Tuning an antibody against a cyanobacterial protein

The target is a putative restriction endonuclease domain-containing protein from Cyanobacteriota: MNVYTSVKSTSPETEPDGCIRFSDISWEQFEAIEAAFKDFRGVKFFYLDRLLQIMTVSPEHEIIKKTLCMLLEAYMRANGIRFYGKGGPTLGNRELGGRKEPDDSYDIGTQKIVPDIAIEVVITSGGINTLEFYKRLGVLEVWFWQNSQLSLYYLTGENYEQISRSTFLPDLDLELLLRCAKEPDRYDAVTELLANISPV

The starting antibody Fv, numbered sequentially along each chain: VH: EVQLVESGGGLVQPGGSLRLSCAASGFTFSDYAMHWVRQAPGKGLEWVASIYPGYGISYYADSVKGRFTISADTSKNTAYLQMNSLRAEDTAVYYCARPLYGYSPLGFAYWGQGTLVTVSS VL: DIQMTQSPSSLSASVGDRVTITCRASQSTPYPAAWYQQKPGKAPKLLIYSTSTLQSGVPSRFSGSRSGTDFTLTISSLQPEDFATYYCQQFNIDNKWTFGQGTKVEIK

The predicted pose of the binder on its target:
Amino acid sequence: MNVYTSVKSTSPETEPDGCIRFSDISWEQFEAIEAAFKDFRGVKFFYLDRLLQIMTVSPEHEIIKKTLCMLLEAYMRANGIRFYGKGGPTLGNRELGGRKEPDDSYDIGTQKIVPDIAIEVVITSGGINTLEFYKRLGVLEVWFWQNSQLSLYYLTGENYEQISRSTFLPDLDLELLLRCAKEPDRYDAVTELLANISPV
Amino acid sequence: EVQLVESGGGLVQPGGSLRLSCAASGFTFSDYAMHWVRQAPGKGLEWVASIYPGYGISYYADSVKGRFTISADTSKNTAYLQMNSLRAEDTAVYYCARPLYGYSPLGFAYWGQGTLVTVSS
Amino acid sequence: DIQMTQSPSSLSASVGDRVTITCRASQSTPYPAAWYQQKPGKAPKLLIYSTSTLQSGVPSRFSGSRSGTDFTLTISSLQPEDFATYYCQQFNIDNKWTFGQGTKVEIK
């Protein structure tokens, strides 16, 4: 591994995300750096307005991401909500001034080029303005998991506003989802969620 | 400067065909959706078709599906609307339009001047 | 299909009047609206996107809002150049686009 990072860990018994940030990086420089890492697994890039973040993700990050995915998909299927999991496709381009791979994303109802919901797991604080990036793409709803909390944002105009219910999943009990996501056994987490959701 | 210029409109008989072009400049063509919107004389705006050139994905209004084909040539920065089996109700000014951001669902910021298609016997 | 029912279809107003135009979606939708102004013989001009955000160069007398399935365009003090036809627009969950029928704003 040829990339060293310094990251403030929030969990002493897990491997933290590795993160390094650069300023004043042109798009051309970013593309050259990205190409140099083409065959290097486990590295994620986030570029916005001449700021570059290079991150290696921890096992904790991946477990949280997977757990949220399993819970959301179980909820949507149980409630007859058609969805398409897009994973973390690379989004953005030179004209938008940014490029990012979301942790997860979903289309609700039909498949789309721009996801309806983007999901970000945040283990470390600081960095590039993720909401500005998604605003430029027109992603309507952005979820953040940070410090075992969920916060949801909806694009209502020039800015995102924090919302207490998903506009795409309005009947989803976010407190139940959060409680289930904290269960140490992921199989039991899904079982608990399904046992407590209302049909319809 | 973002510019969109339609061409290819004209008079055509019912059942005939016509191909419209939308020449684009001032942006990276494949990074944006392109849309066709029409307006019959004295009527409102009607969305016709959309293409996402970088992904080769297209969508159509029910009123034109099966008769119209949207396409793009990224080497020429041009979107096309092939209109077959034309009907009198297809008479309209046809605009091409580009969204504000990439493929976003936020609205169409840039419009061409329009090209008139008249379907008449 | 989501339909956008725009009202009124026309209105007469004087310079300085407050004008309100409403677009109602036929069902609940998470998608925002856009608003366009069109003058005779011209292409539509984007006024508002993302329900309430003014496009660059659009005067601040224009505003947009949402309440439930109702999207609203407001002109706080009508000016002579505002006599035009206005359209709302929305993206449908089927990857289709829908325009309202239009509202013609005429001089009293």

All structures and binding effects here come from computation, not measurement.

What happens with light-chain Ala33 to Val and Phe91 to Gly? Neither original residue steadily touches the target. The pair is predicted to be helpful and becomes the current lead. The new residues make no steady contact either, so the benefit is probably indirect. Heavy-chain Pro105 now meets target Val114, while light-chain Asp94 settles against target Thr110, which loses its hydrogen bond to light-chain Ile93.

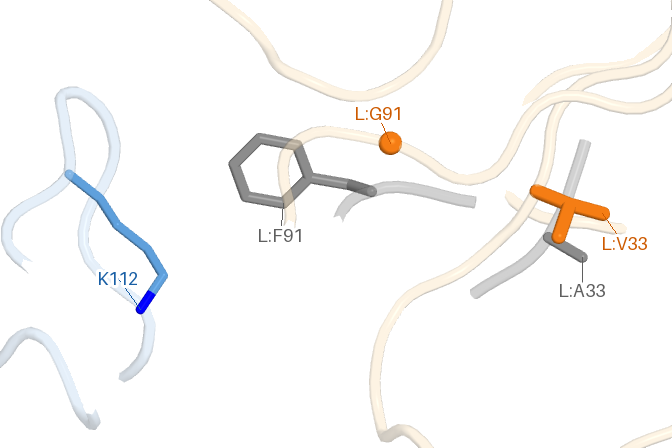
Light-chain Ala33 to Val and Phe91 to Gly near target Lys112, with old side chains gray, new ones orange and target residues blue. In every panel, a dashed line is a polar contact in that particular model; the text goes by what most predictions agree on, which may be fewer bonds.

How about heavy-chain Thr28 to Tyr with light-chain Thr53 to His? Thr28 hydrogen-bonds to target Glu95, and Thr53 to the target backbone at Gly157 and Glu158. The calculation strongly disfavors this mutant, so it is dropped. Tyr28 finds no steady partner, His53 rests against target Thr156, and light-chain Ser50 loses its bond to target Gly157. Small hydroxyl side chains may suit one or both sites better than rings.

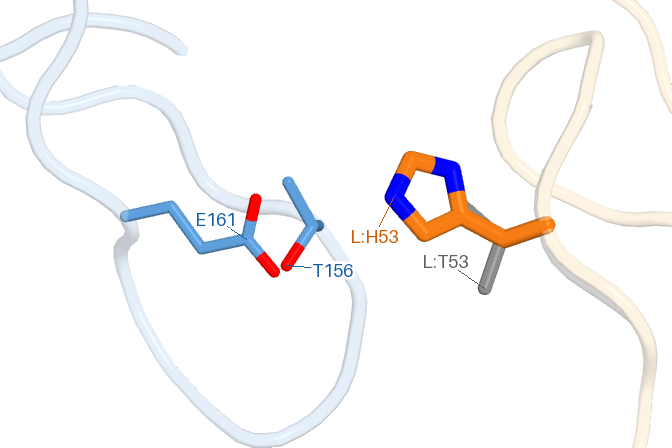
Light-chain Thr53 to His near target Thr156 and Glu161, with the old binder overlaid on the new pose.

What of heavy-chain Leu106 to Arg with light-chain Tyr31 to Asn? Leu106 lies against target Gly138, while Tyr31 hydrogen-bonds to target Lys112 and Asp116 and contacts Leu140 and Phe168. The combination is predicted to be very harmful and is discarded. The mutant cannot be placed reliably on the target, so lost hydrophobic packing is only a possible explanation.

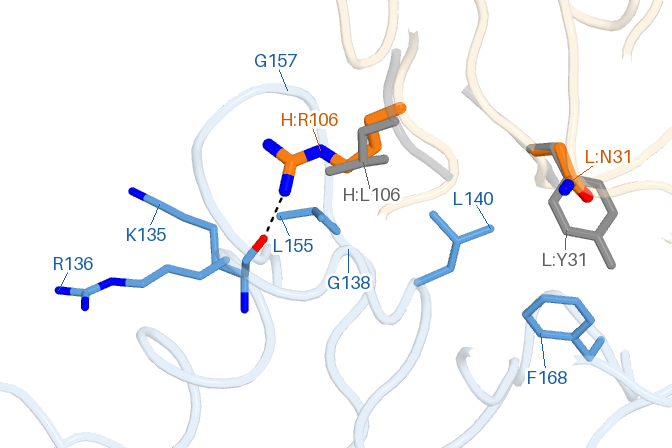
Heavy-chain Leu106 to Arg and light-chain Tyr31 to Asn, with target Gly138, Leu140 and Phe168.

Do heavy-chain Gly54 to Glu and light-chain Thr29 to Asn matter? Neither position has a steady target partner. This mutant is favored by the calculation and takes over as the current lead. Both new residues also lack steady contacts, leaving the gain unexplained.

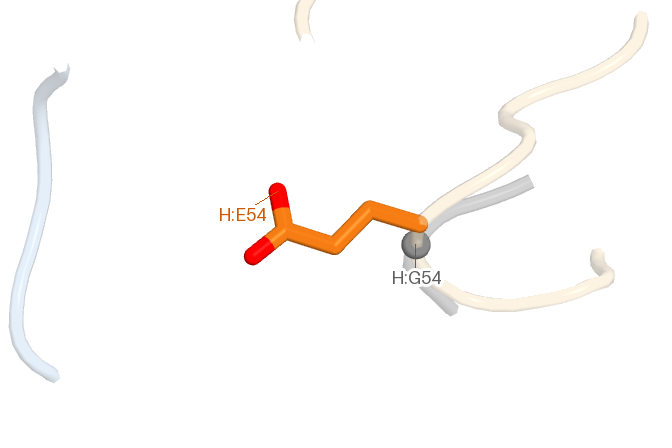
Heavy-chain Gly54 to Glu, with no target residue close enough to draw.

What follows from heavy-chain Tyr55 to Ile with light-chain Thr53 to Phe? Tyr55 leans on target Ile113, and Thr53 bonds to the backbone of target Gly157 and Glu158. The pair is strongly disfavored, and the current lead stands. No trustworthy model of the complex emerges. Phenylalanine lacks threonine's hydroxyl, which may matter, but so may losing the ring at heavy-chain position 55.

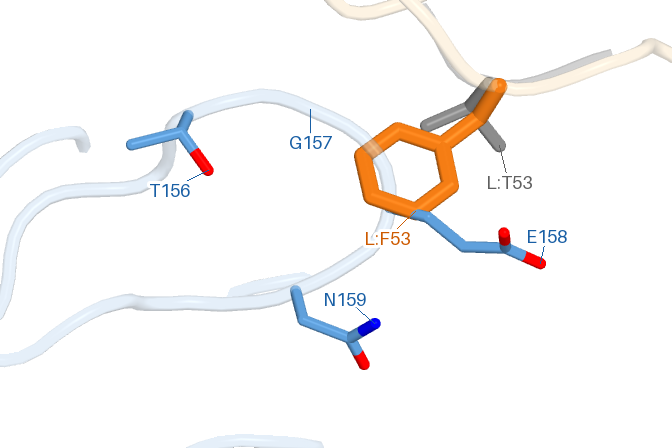
Light-chain Thr53 to Phe, overlaid on the earlier pose beside target Gly157 and Glu158.

How do light-chain Tyr31 to Trp and Asn92 to Val fare? Both original residues touch target Lys112, with Tyr31 hydrogen-bonding to it and also contacting target Leu140 and Phe168. Predicted to be very harmful, the replacements are left behind. Trp31 still touches Lys112 and Leu140 but loses the hydrogen bond and Phe168, while Val92 only grazes Lys112. An aromatic ring alone may not be enough here.

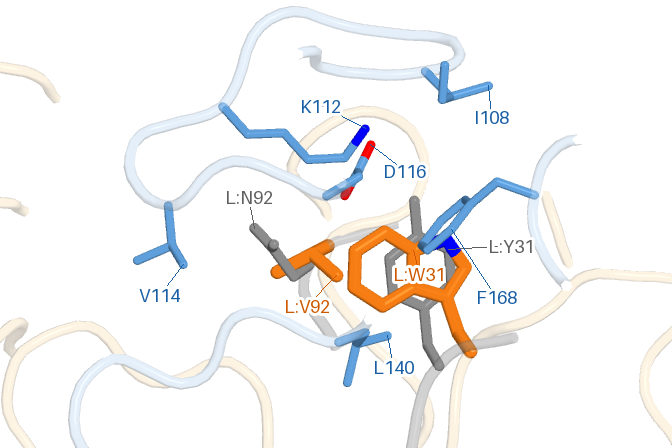
Light-chain Tyr31 to Trp and Asn92 to Val, with target Lys112, Asp116, Leu140 and Phe168.

What about heavy-chain Phe27 to Lys with light-chain Thr51 to Ser? The originals just brush target Glu95 and Thr156, respectively. The calculation favors the pair, making it the current lead. Lys27 has no steady contact, and Ser51 still skims Thr156. Elsewhere, heavy-chain Asp31 gains a hydrogen bond to the backbone of target Glu95, and heavy-chain Glu54 to target Asn93, suggesting that the loops settle differently.

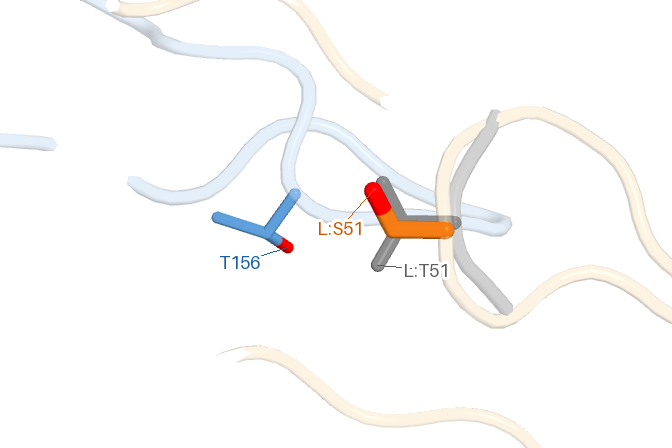
Light-chain Thr51 to Ser beside target Thr156.

What comes of heavy-chain Tyr101 to Gln with light-chain Ser50 to Asn? Tyr101 rests on target Arg136, and Ser50 bonds to the backbone of target Gly157. The mutant is predicted to be harmless but no real advance, so it is not kept. Gln101 retains the Arg136 contact, and Asn50 bonds to the target backbone at both Leu155 and Gly157. An added hydrogen bond may only repay the cost of displacing water.

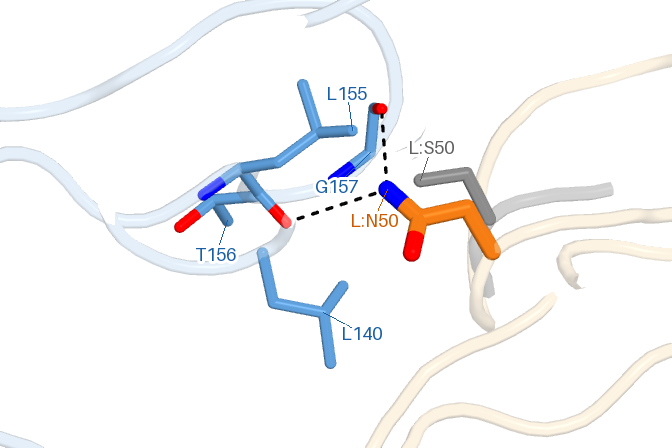
Light-chain Ser50 to Asn near target Leu155 and Gly157.

And heavy-chain Tyr101 to Trp with light-chain Asp94 to Ser? Tyr101 contacts target Arg136, while Asp94 hydrogen-bonds to target Thr110. The calculation is roughly indifferent, and the current lead stays. Trp101 spans target Leu96 and Arg136, and new backbone hydrogen bonds appear elsewhere, but Ser94 hardly reaches Thr110. Gains and losses may cancel.

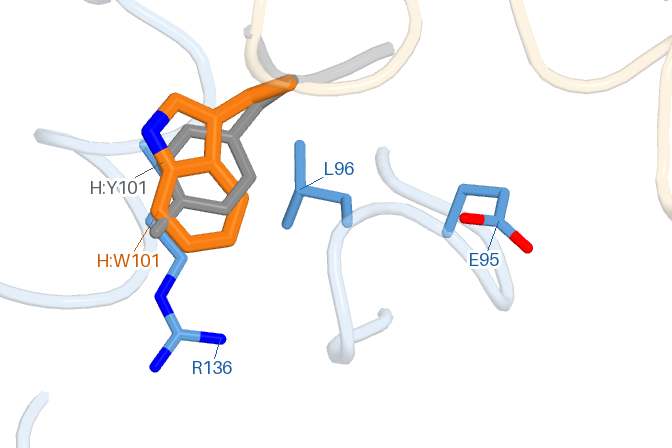
Heavy-chain Tyr101 to Trp with target Glu95, Leu96 and Arg136.

Where do heavy-chain Glu54 to Pro and light-chain Tyr31 to Val take the design? Glu54 bonds to target Asn93, and Tyr31 engages target Lys112, Asp116, Leu140 and Phe168. This mutant is heavily disfavored and set aside. Pro54 has no steady partner, Val31 merely brushes Leu140, and heavy-chain Asp31 lets go of target Glu95. Mutants with Asn, Trp or Val at light-chain 31 all fare badly, suggesting that the site needs tyrosine's ring and hydroxyl together, though each carries another replacement.

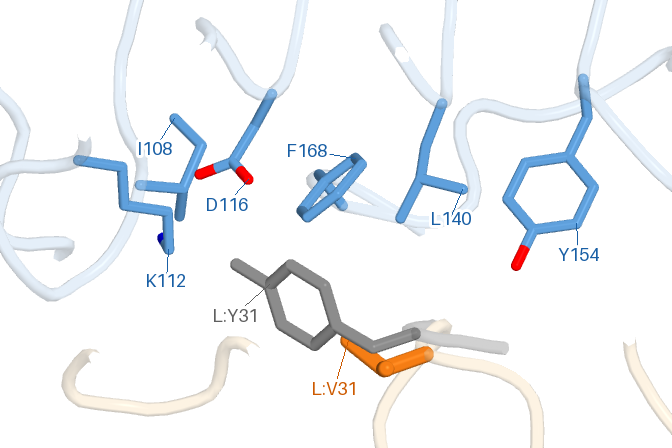
Light-chain Tyr31 to Val among target Lys112, Asp116, Leu140 and Phe168.

What is the effect of heavy-chain Tyr32 to Val and Tyr55 to Phe? These tyrosines sit against target Glu95 and Ile113, respectively. The replacements are predicted to be helpful together and join the current lead. Both contacts survive, so neither hydroxyl seems necessary. The gain may arise elsewhere: heavy-chain Tyr101 reaches target Leu96, heavy-chain Ser104 bonds to the backbone of target Arg136, and light-chain Ile93 regains its bond to target Thr110 as light-chain Asp94 loses its packing there.

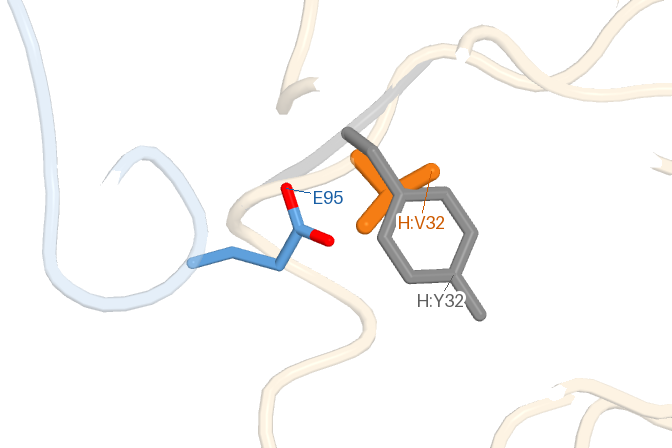
Heavy-chain Tyr32 to Val beside target Glu95.

How does the interface take heavy-chain Thr28 to Ser and Asp31 to Leu? Thr28 now touches target Arg94, while Asp31 hydrogen-bonds along target Asn93, Arg94 and Glu95. The calculation disfavors this mutant, which is not kept. Ser28 preserves its contact, but Leu31 disengages and heavy-chain Glu54 loses its bond to Asn93. The likely cause is that a leucine side chain cannot accept hydrogen bonds from the target backbone.

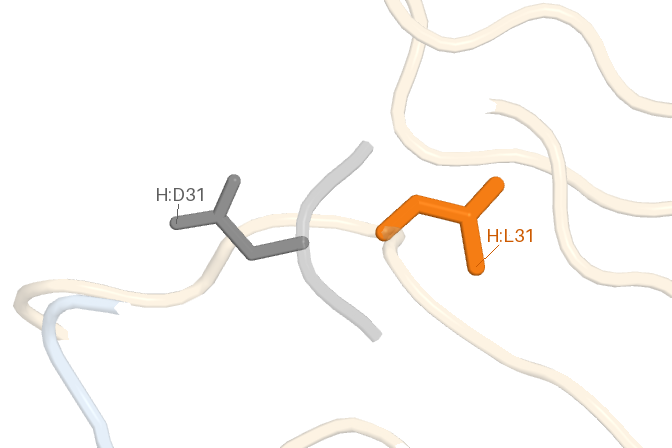
Heavy-chain Asp31 to Leu, with the old binder overlaid on the new pose and no target residue near enough to draw.

What do heavy-chain Tyr103 to Leu and Ser104 to Ala do? Tyr103 nestles against target Ile113, Val114 and Leu137 and bonds to the backbone of Gly92, while Ser104 bonds to that of target Arg136. The pair is predicted to be very harmful and is dropped. Both new residues make only glancing contacts, probably because they are smaller and lack hydroxyls.

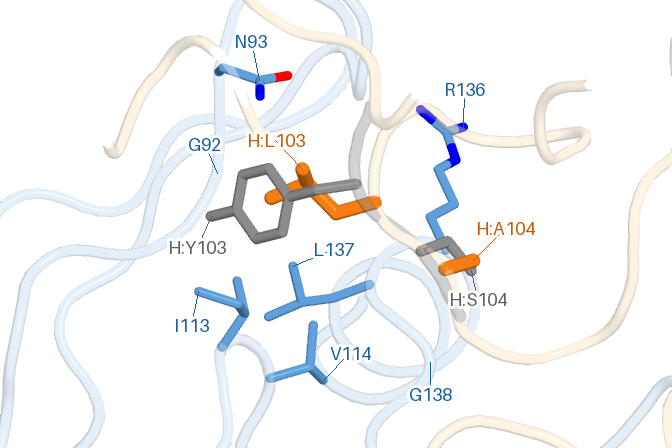
Heavy-chain Tyr103 to Leu and Ser104 to Ala, with target Gly92, Ile113, Val114, Arg136 and Leu137.

What changes with light-chain Asn92 to Gln and Asn95 to Met? Asn92 grazes target Lys112 and Val114, and Asn95 bonds to the backbone of target Gln111. The calculation finds the pair about neutral, leaving the current lead in place. Gln92 bonds to the backbone of target Gly138, and Met95 lies against target Lys112 and Ile113, while light-chain Arg66 loses its bond to target Tyr154. This looks like an even trade.

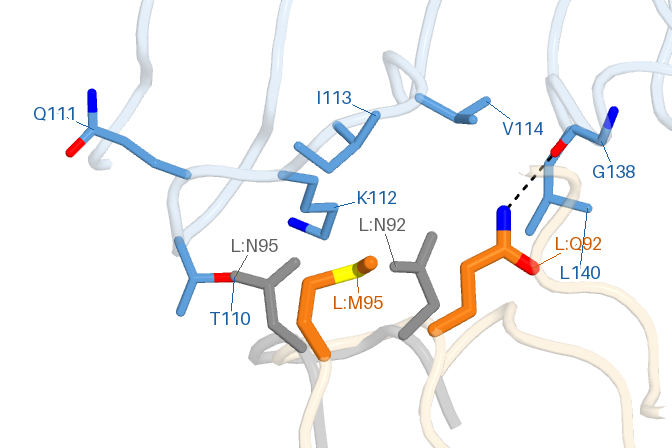
Light-chain Asn92 to Gln and Asn95 to Met near target Gln111, Lys112, Ile113 and Gly138.

The best design, strongly favored over the start by the calculation, carries heavy-chain Phe27 to Lys, Tyr32 to Val, Gly54 to Glu and Tyr55 to Phe, plus light-chain Thr29 to Asn, Ala33 to Val, Thr51 to Ser and Phe91 to Gly.

Its sequence is: VH: EVQLVESGGGLVQPGGSLRLSCAASGKTFSDVAMHWVRQAPGKGLEWVASIYPEFGISYYADSVKGRFTISADTSKNTAYLQMNSLRAEDTAVYYCARPLYGYSPLGFAYWGQGTLVTVSS VL: DIQMTQSPSSLSASVGDRVTITCRASQSNPYPVAWYQQKPGKAPKLLIYSSSTLQSGVPSRFSGSRSGTDFTLTISSLQPEDFATYYCQQGNIDNKWTFGQGTKVEIK

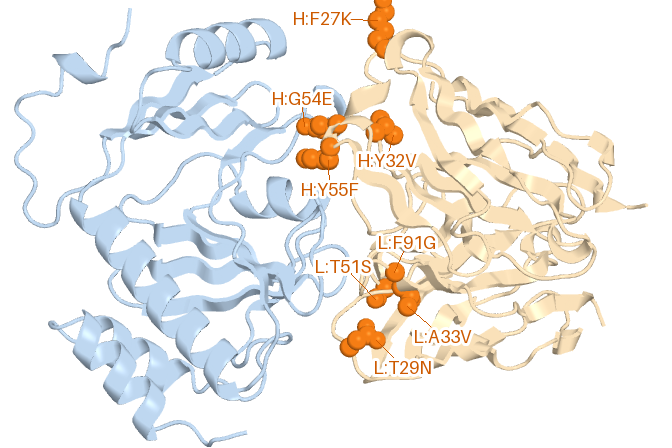
The final complex, with the target pale blue, the binder pale orange and side chains that differ from the start as orange spheres.

For this target, the predictions favor tyrosines where packing and hydrogen bonding meet: light-chain 31 among target Lys112, Asp116, Leu140 and Phe168, and heavy-chain 103 against target Ile113, Val114 and Leu137. They also favor short polar side chains facing the target backbone, notably heavy-chain Asp31 and Ser104 and light-chain Thr53. Phenylalanine suffices at heavy-chain 55 against target Ile113, while heavy-chain 101 and light-chain 50, 94 and 95 appear tolerant.

Because replacements come in pairs, individual roles remain inferences. Still, the predictions argue against replacing either anchoring tyrosine, putting a ring at light-chain 53, or giving heavy-chain 31 a hydrophobic side chain.